Nanobody substitutions against a TusA-related sulfurtransferase

The target was a TusA-related sulfurtransferase from Aquificota: MAENLENINPDIVHDATGTYCPIPITELAKVVKQAKTGQIIELQADDEGAIQDVPAWCETTGNEYLGYIDEDGLLRFFVRKTQE

The starting nanobody, numbered sequentially along its chain, was: QVQLVESGGGLVQAGGSLRLACIASGRSLSDYAVAWFRQAPGKEREFVAAITWRYGRPYYGESVKGRFTISRDNAKNTVYLQMNRLKPEDTAVYFCAAAEGLFIKPIPSEDDVFWGQGTQVTVSS

Computed backbone of the complex, before any changes:
Amino acid sequence: MAENLENINPDIVHDATGTYCPIPITELAKVVKQAKTGQIIELQADDEGAIQDVPAWCETTGNEYLGYIDEDGLLRFFVRKTQE
Amino acid sequence: QVQLVESGGGLVQAGGSLRLACIASGRSLSDYAVAWFRQAPGKEREFVAAITWRYGRPYYGESVKGRFTISRDNAKNTVYLQMNRLKPEDTAVYFCAAAEGLFIKPIPSEDDVFWGQGTQVTVSS
């Protein structure tokens, strides 16, 4: 899973950088609502709180957390919509 | 409140290059992700390239990857699309769009997206 993150072709990329808790999570929720089941969302954030919050949100909502990449402070989170 | 104007389209021979510009007024593009889409006659609008606003990360459609380059010049409030090694199948009307987020495969909601009027690119064989 983590070894293949760079090869993921997201269906949707959402830029939530420059925001802080809870905004990255509320933005993730909006995007996942718009996505079709099975689509992969890349959420971008630079709030370190998102590192804990994104997987927690996925666990709570039943969506699949694929992991994240840290590119010098740019956090690229990958989530697959598994709930309708 | 942001208004977008595309420029740089035209007629070019296969193998040639064009540089499109998406020039914004009203508000700064530094607050928006910017994308290029294209639409050929009888086809649905296709994602071409996008650039995120704060970190400037580029994304490309598979059909243009390696040939097209997107860039941002915030001082000129402009996003560019450099199109190299053009093919006849690149012929389309090219639109720039600005939004607070990017939708690479599904076309963004009309409510959250500002579109330019489009510029024609024609690639002859």

All structures here were modeled, and every effect on binding is a prediction drawn from them, not a measurement.

The first step was Y55P in the binder's CDR2. The tyrosine lay against the target's T17, D46 and L74 and hydrogen-bonded to D46. The predicted effect was strongly negative, and the starting design remained the incumbent. No reliable complex emerged, probably because proline cannot reach those residues and also constrains the backbone.

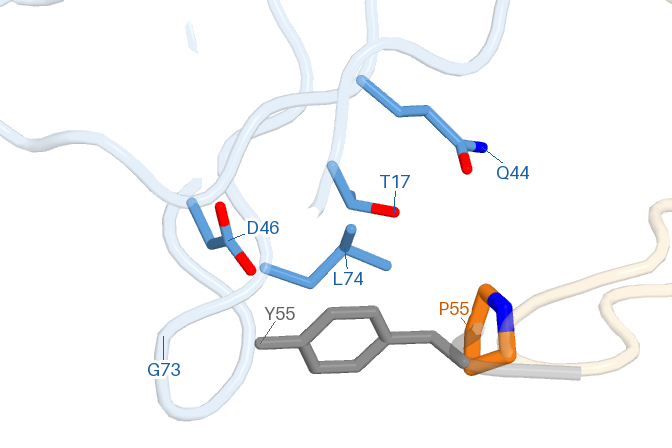
Y55P near the target's T17, D46 and L74, with the old side chain gray, the new one orange and target residues blue. These views use one predicted model apiece and draw its polar contacts as dashes; some don't hold up in repeat predictions, and the text doesn't count them.

The next step combined T52V, Y55A and Y59A in CDR2 with P106L in CDR3. Besides Y55's contacts, Y59 touched the target's V13 and hydrogen-bonded to E42 and Q44, while T52 grazed D15 and Q44, and P106 grazed Q39. The variant scored far below the incumbent. Its placement was uncertain; losing both tyrosines was a plausible cause, though no substitution was isolated.

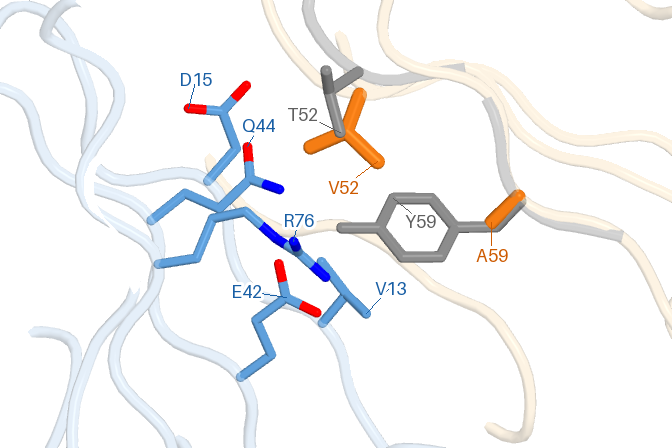
Y59A and T52V overlaid on the incumbent's pose, with the target's V13, D15, E42 and Q44.

G101P changed a CDR3 glycine that only brushed the target's V13 and H14. It was predicted to bind better and became the incumbent. Proline nestled against the target's I12, H14 and V31. Elsewhere, binder E100 reached H14 and K105 gained a backbone hydrogen bond to Q39, although W53 lost its backbone bond to D15. The ring probably covered a partly nonpolar patch while stiffening the loop.

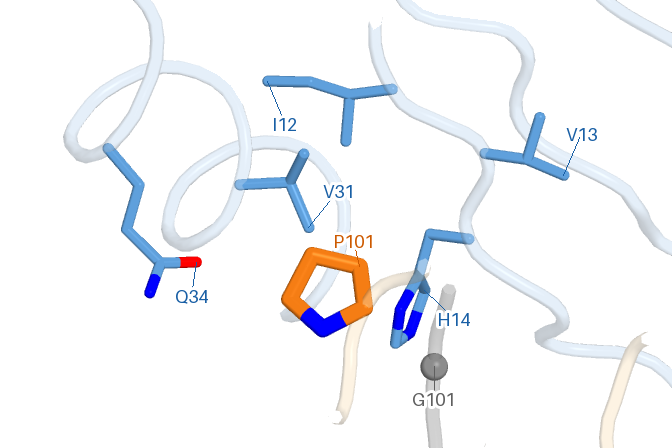
G101P beside the target's I12, V13, H14 and V31.

R54L replaced a CDR2 arginine that rested on the target's D15, bonded to it through the backbone, and hydrogen-bonded to the backbone of T17. This was expected to hurt badly. Leucine merely leaned on T17, suggesting that nonpolar contact could not replace hydrogen bonding at this polar loop.

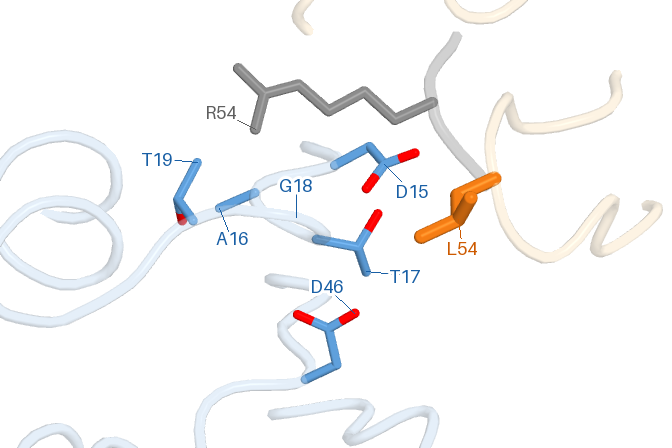
R54L with the target's D15, T17 and G18.

Y55W, Y59F, F103I and P108Y came together. In the incumbent, Y55 touched the target's T17 and L74 and made a backbone bond to D15, and Y59 still bonded to E42 and Q44. In CDR3, F103 lay on the target's I12, and P108 had no lasting contact. The variant was predicted to bind far more weakly, and no dependable pose was found. Phenylalanine lacks Y59's hydrogen-bonding hydroxyl, but any of the changes could have contributed.

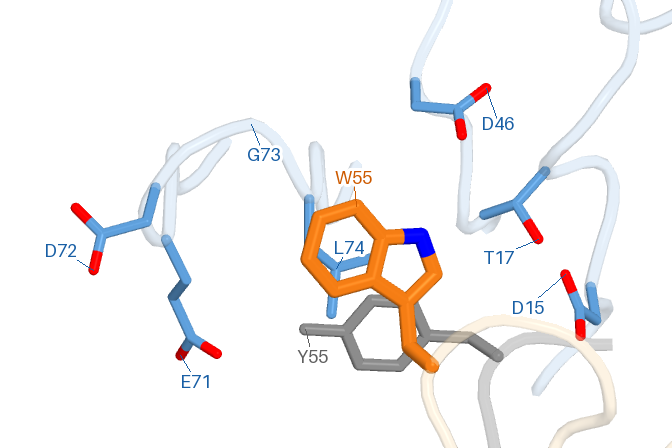
Y55W among the target's D15, T17, D46 and L74.

D112W altered a CDR3 residue with no stable hold on the target. The predicted effect was large and negative. Tryptophan made no stable contact either, yet the binder shifted. R54 gained a salt bridge to the target's E27 and a bond to the backbone of D15, while E100 left H14 and P101 left I12 and H14. The bulky ring may have reshaped CDR3 indirectly.

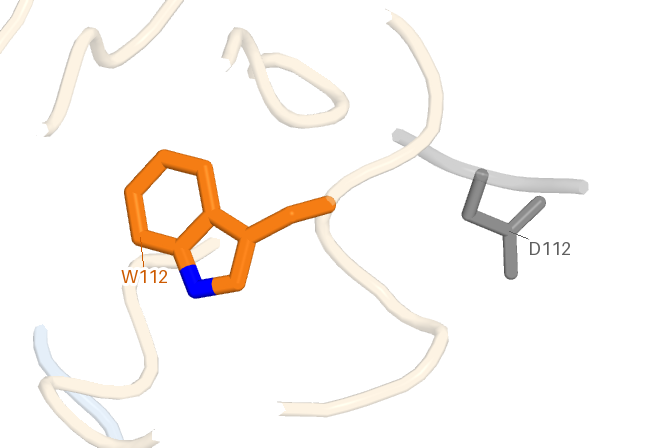
D112W with the incumbent overlaid on the variant's pose and no target residue near enough to draw.

Another step joined T52L, E100D, L102A and I104K. T52 now hydrogen-bonded to the target's D15, and E100 touched H14. L102 and I104 paired backbone to backbone with the target's V13 and D11, respectively. The set scored far below the incumbent and could not be placed reliably. Leucine cannot make threonine's side-chain bond, and the CDR3 changes may have disturbed the pairing, but their effects were inseparable.

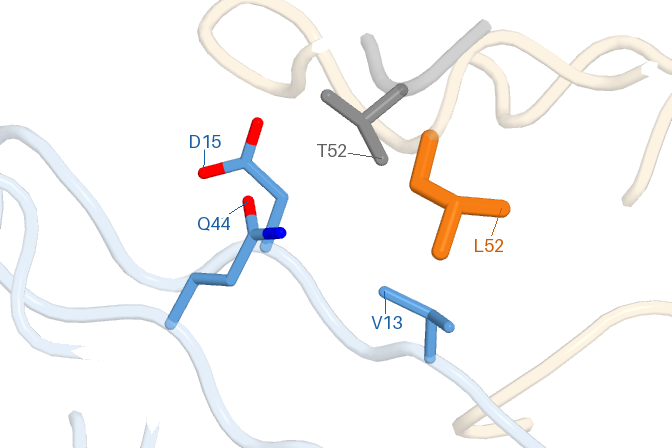
T52L overlaid on the incumbent's pose, with the target's V13, D15 and Q44.

R54D returned to the arginine bonded to the target's D15 and T17. Binding was predicted to be much worse, with no clear pose. A carboxylate would probably be repelled by D15 and cannot donate a hydrogen bond to a backbone carbonyl.

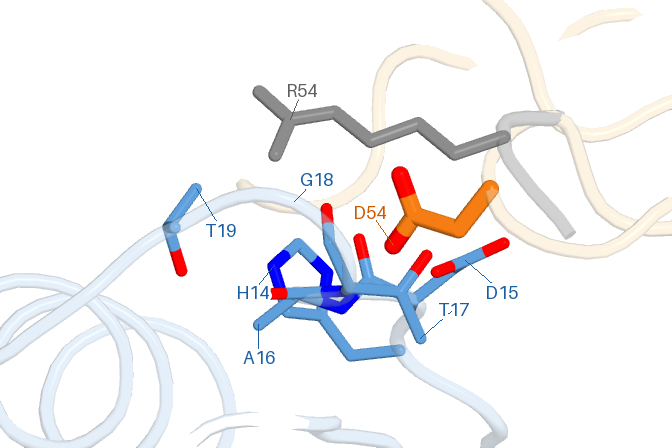
R54D overlaid on the incumbent's pose, near the target's D15, A16 and T17.

L29I in CDR1 was then combined with R54H, E100R and P106G. L29 had no regular target contact, R54 held the target's D15 and T17, E100 touched H14, and P106 skimmed Q39. The predicted effect was strongly positive, and all four substitutions entered the incumbent. R100 kept the H14 contact, hydrogen-bonded to the backbone of D15 and formed a salt bridge with the target's E27. H54 hydrogen-bonded to T17, while I29 and G106 added no contacts. Reversing the charge near E27 was an attractive explanation, though it was never tested alone. Histidine also showed that position 54 could do without arginine in this combination.

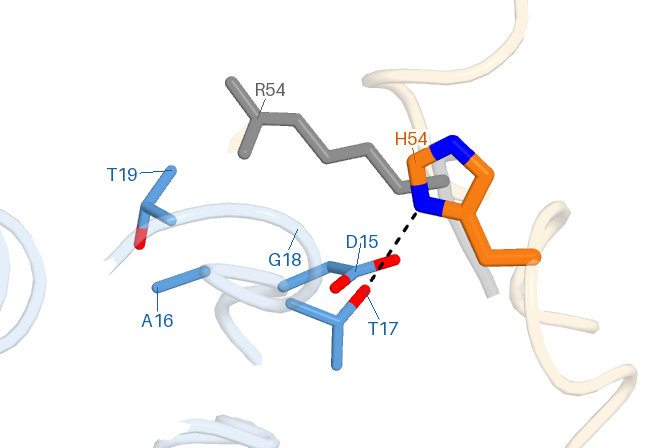
R54H beside the target's D15, T17 and G18.

L102M changed the CDR3 residue whose backbone paired with the target's V13. It was expected to hurt, and the incumbent stayed. Methionine preserved the pairing, and binder H54 even gained a bond to D15, so the contacts did not explain the result.

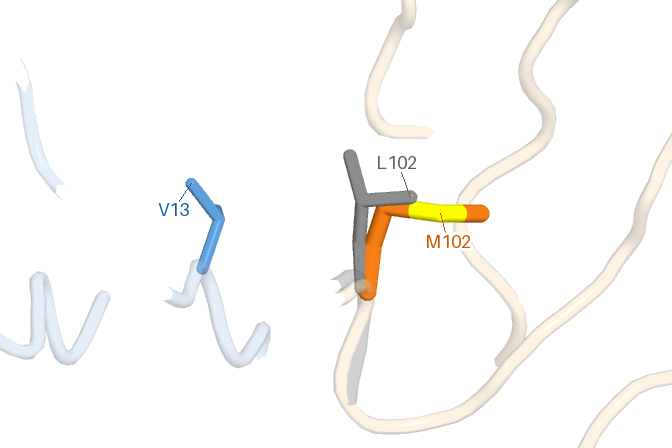
L102M next to the target's V13.

R57E reversed a CDR2 charge. The arginine formed a salt bridge with the target's E71 and lay against L74 and R76, despite sharing R76's charge. The variant was predicted to bind much more weakly. It adopted a different pose, with E57 making a backbone hydrogen bond to the target's Q52. Attraction to E71 apparently mattered more than relief from R76.

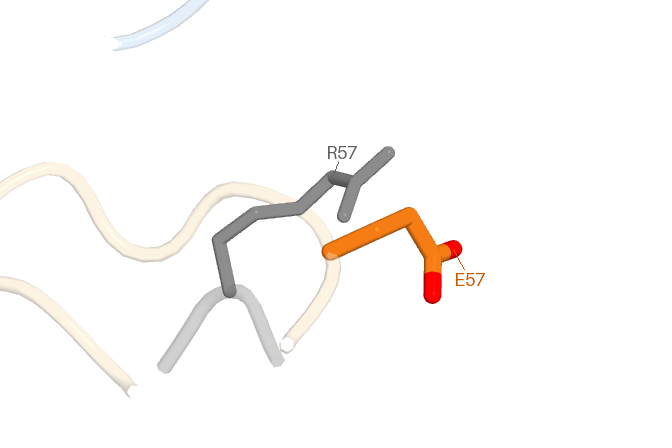
R57E with the incumbent overlaid on the variant's pose and no target residue near enough to draw.

Y55Q replaced the tyrosine spanning the target's T17, D46 and L74. It scored far below the incumbent, without a trustworthy pose. Glutamine can donate hydrogen bonds, but probably lacked the reach and surface to bond to D46 while covering L74.

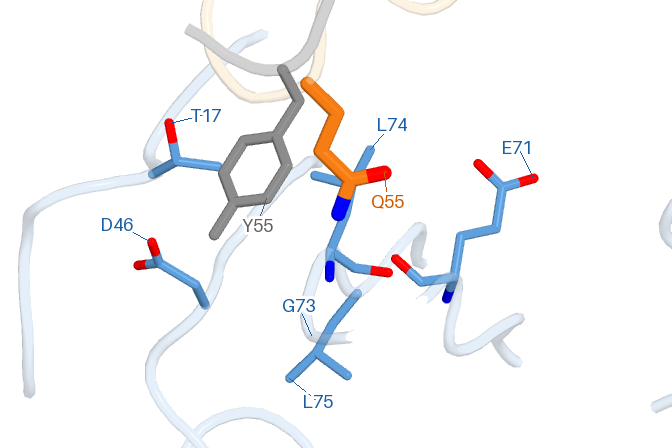
Y55Q overlaid on the incumbent's pose, with the target's T17, D46 and L74.

I104H changed a CDR3 residue paired through its backbone with the target's D11. The predicted effect was sharply negative, and the complex became ill-defined. Histidine has the same backbone groups, so the side chain evidently mattered, perhaps because an aliphatic one supports this stretch of the loop.

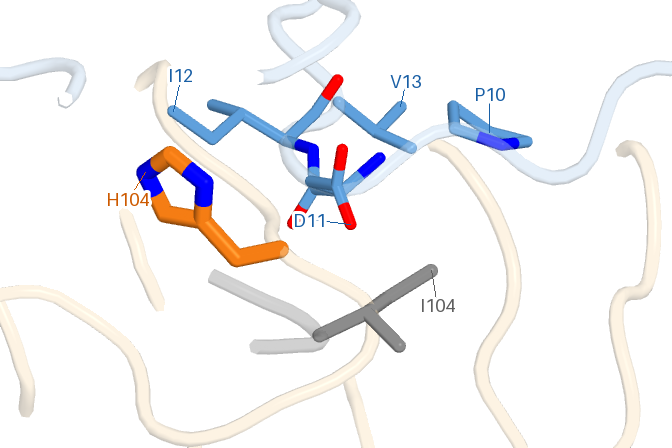
I104H overlaid on the incumbent's pose, near the target's P10, D11 and V13.

Y55F, I104V, S109Q and D112W formed one step. Y55 bonded to the target's D46 and I104 to D11, while S109 and D112 in CDR3 lightly touched Q34. The combination was expected to hurt greatly. No convincing pose emerged. Phenylalanine lacks the hydroxyl suited to D46, but D112W had already scored poorly alone, so the loss could not be assigned to Y55F.

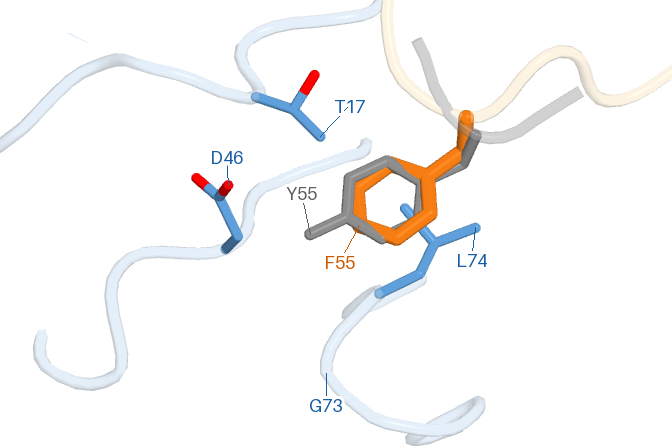
Y55F with the target's T17, D46 and L74.

Y55R, P101F, I104L and S109A were tried together. Y55 covered the target's T17, D46 and L74, P101 met I12, H14 and V31, I104 paired with D11, and S109 grazed Q34. The variant was predicted to bind worse and was set aside. R55 formed a salt bridge with D46 and still touched L74. L104 kept the pairing and lay against P10, D11 and V13, while A109 lost contact. F101 touched H14, K30, V31 and Q34 but not I12. Binder L102 added contact with V13, and K105 a salt bridge to D11. However, R100 traded its H14 packing and D15 bond for a backbone bond to H14, and F103 left Q34. The larger ring at 101 may have displaced its neighbors, though it was not tested separately.

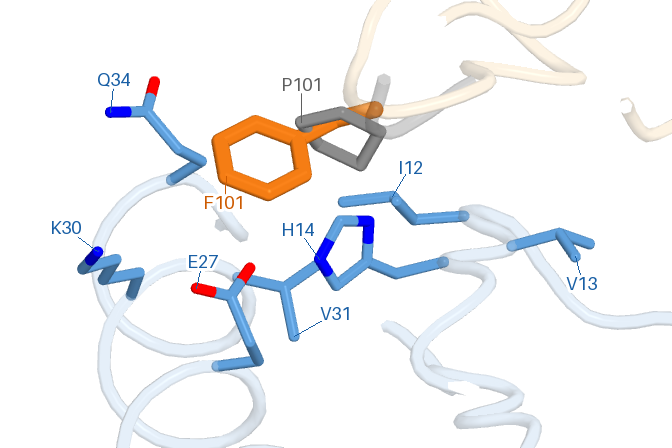
P101F among the target's H14, K30, V31 and Q34.

D31N changed a CDR1 aspartate that had no persistent target contact. It was predicted to bind more tightly and became the incumbent. N31 settled against the target's D15 and hydrogen-bonded to both D15 and T17, including their backbones. The amide probably helped by removing a negative charge near D15 and supplying a donor of similar size.

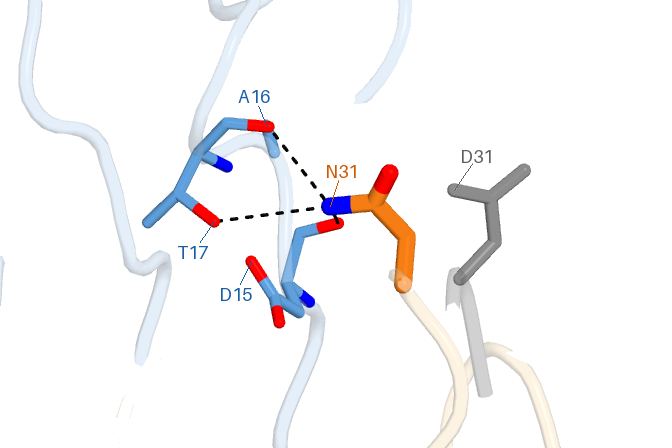
D31N beside the target's D15, A16 and T17.

The best design overall carried L29I, D31N, R54H, E100R, G101P and P106G, and was predicted to bind far better than the start, with a confidently modeled interface. Its sequence was: QVQLVESGGGLVQAGGSLRLACIASGRSISNYAVAWFRQAPGKEREFVAAITWHYGRPYYGESVKGRFTISRDNAKNTVYLQMNRLKPEDTAVYFCAAARPLFIKGIPSEDDVFWGQGTQVTVSS

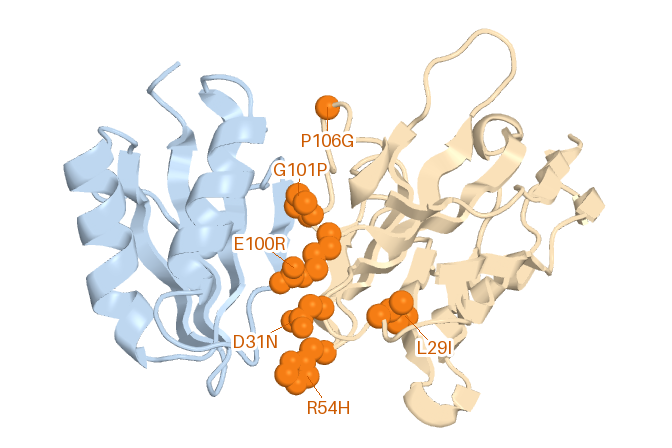
The final complex, with the target pale blue, the binder pale orange and side chains that differ from the start as orange spheres.

The predictions favored a CDR3 that paired its backbone, through binder positions 102, 104 and 105, with the target's D11 and V13. Leucine was preferred at 102 and isoleucine at 104. Proline at 101 suited the target's I12, H14 and V31, with F103 covering I12 and Q34.

Around that pairing, the predictions favored hydrogen-bond donors and positive charges facing the target's acidic groups. Binder N31 and H54 served the D15 to T17 loop, R57 met E71, and R100 met E27, although H54 and R100 were supported only as part of a group. Tyrosine at 55 combined a bond to the target's D46 with cover for L74, and no variant replacing it scored as well. Y59 bonded to the target's E42 and Q44, but was only ever changed alongside other residues.

The predictions argued against acidic side chains at binder positions 31, 54 and 57, leucine at 54, proline or glutamine at 55, methionine at 102, histidine at 104, and tryptophan at 112, even though that position lay outside the main interface.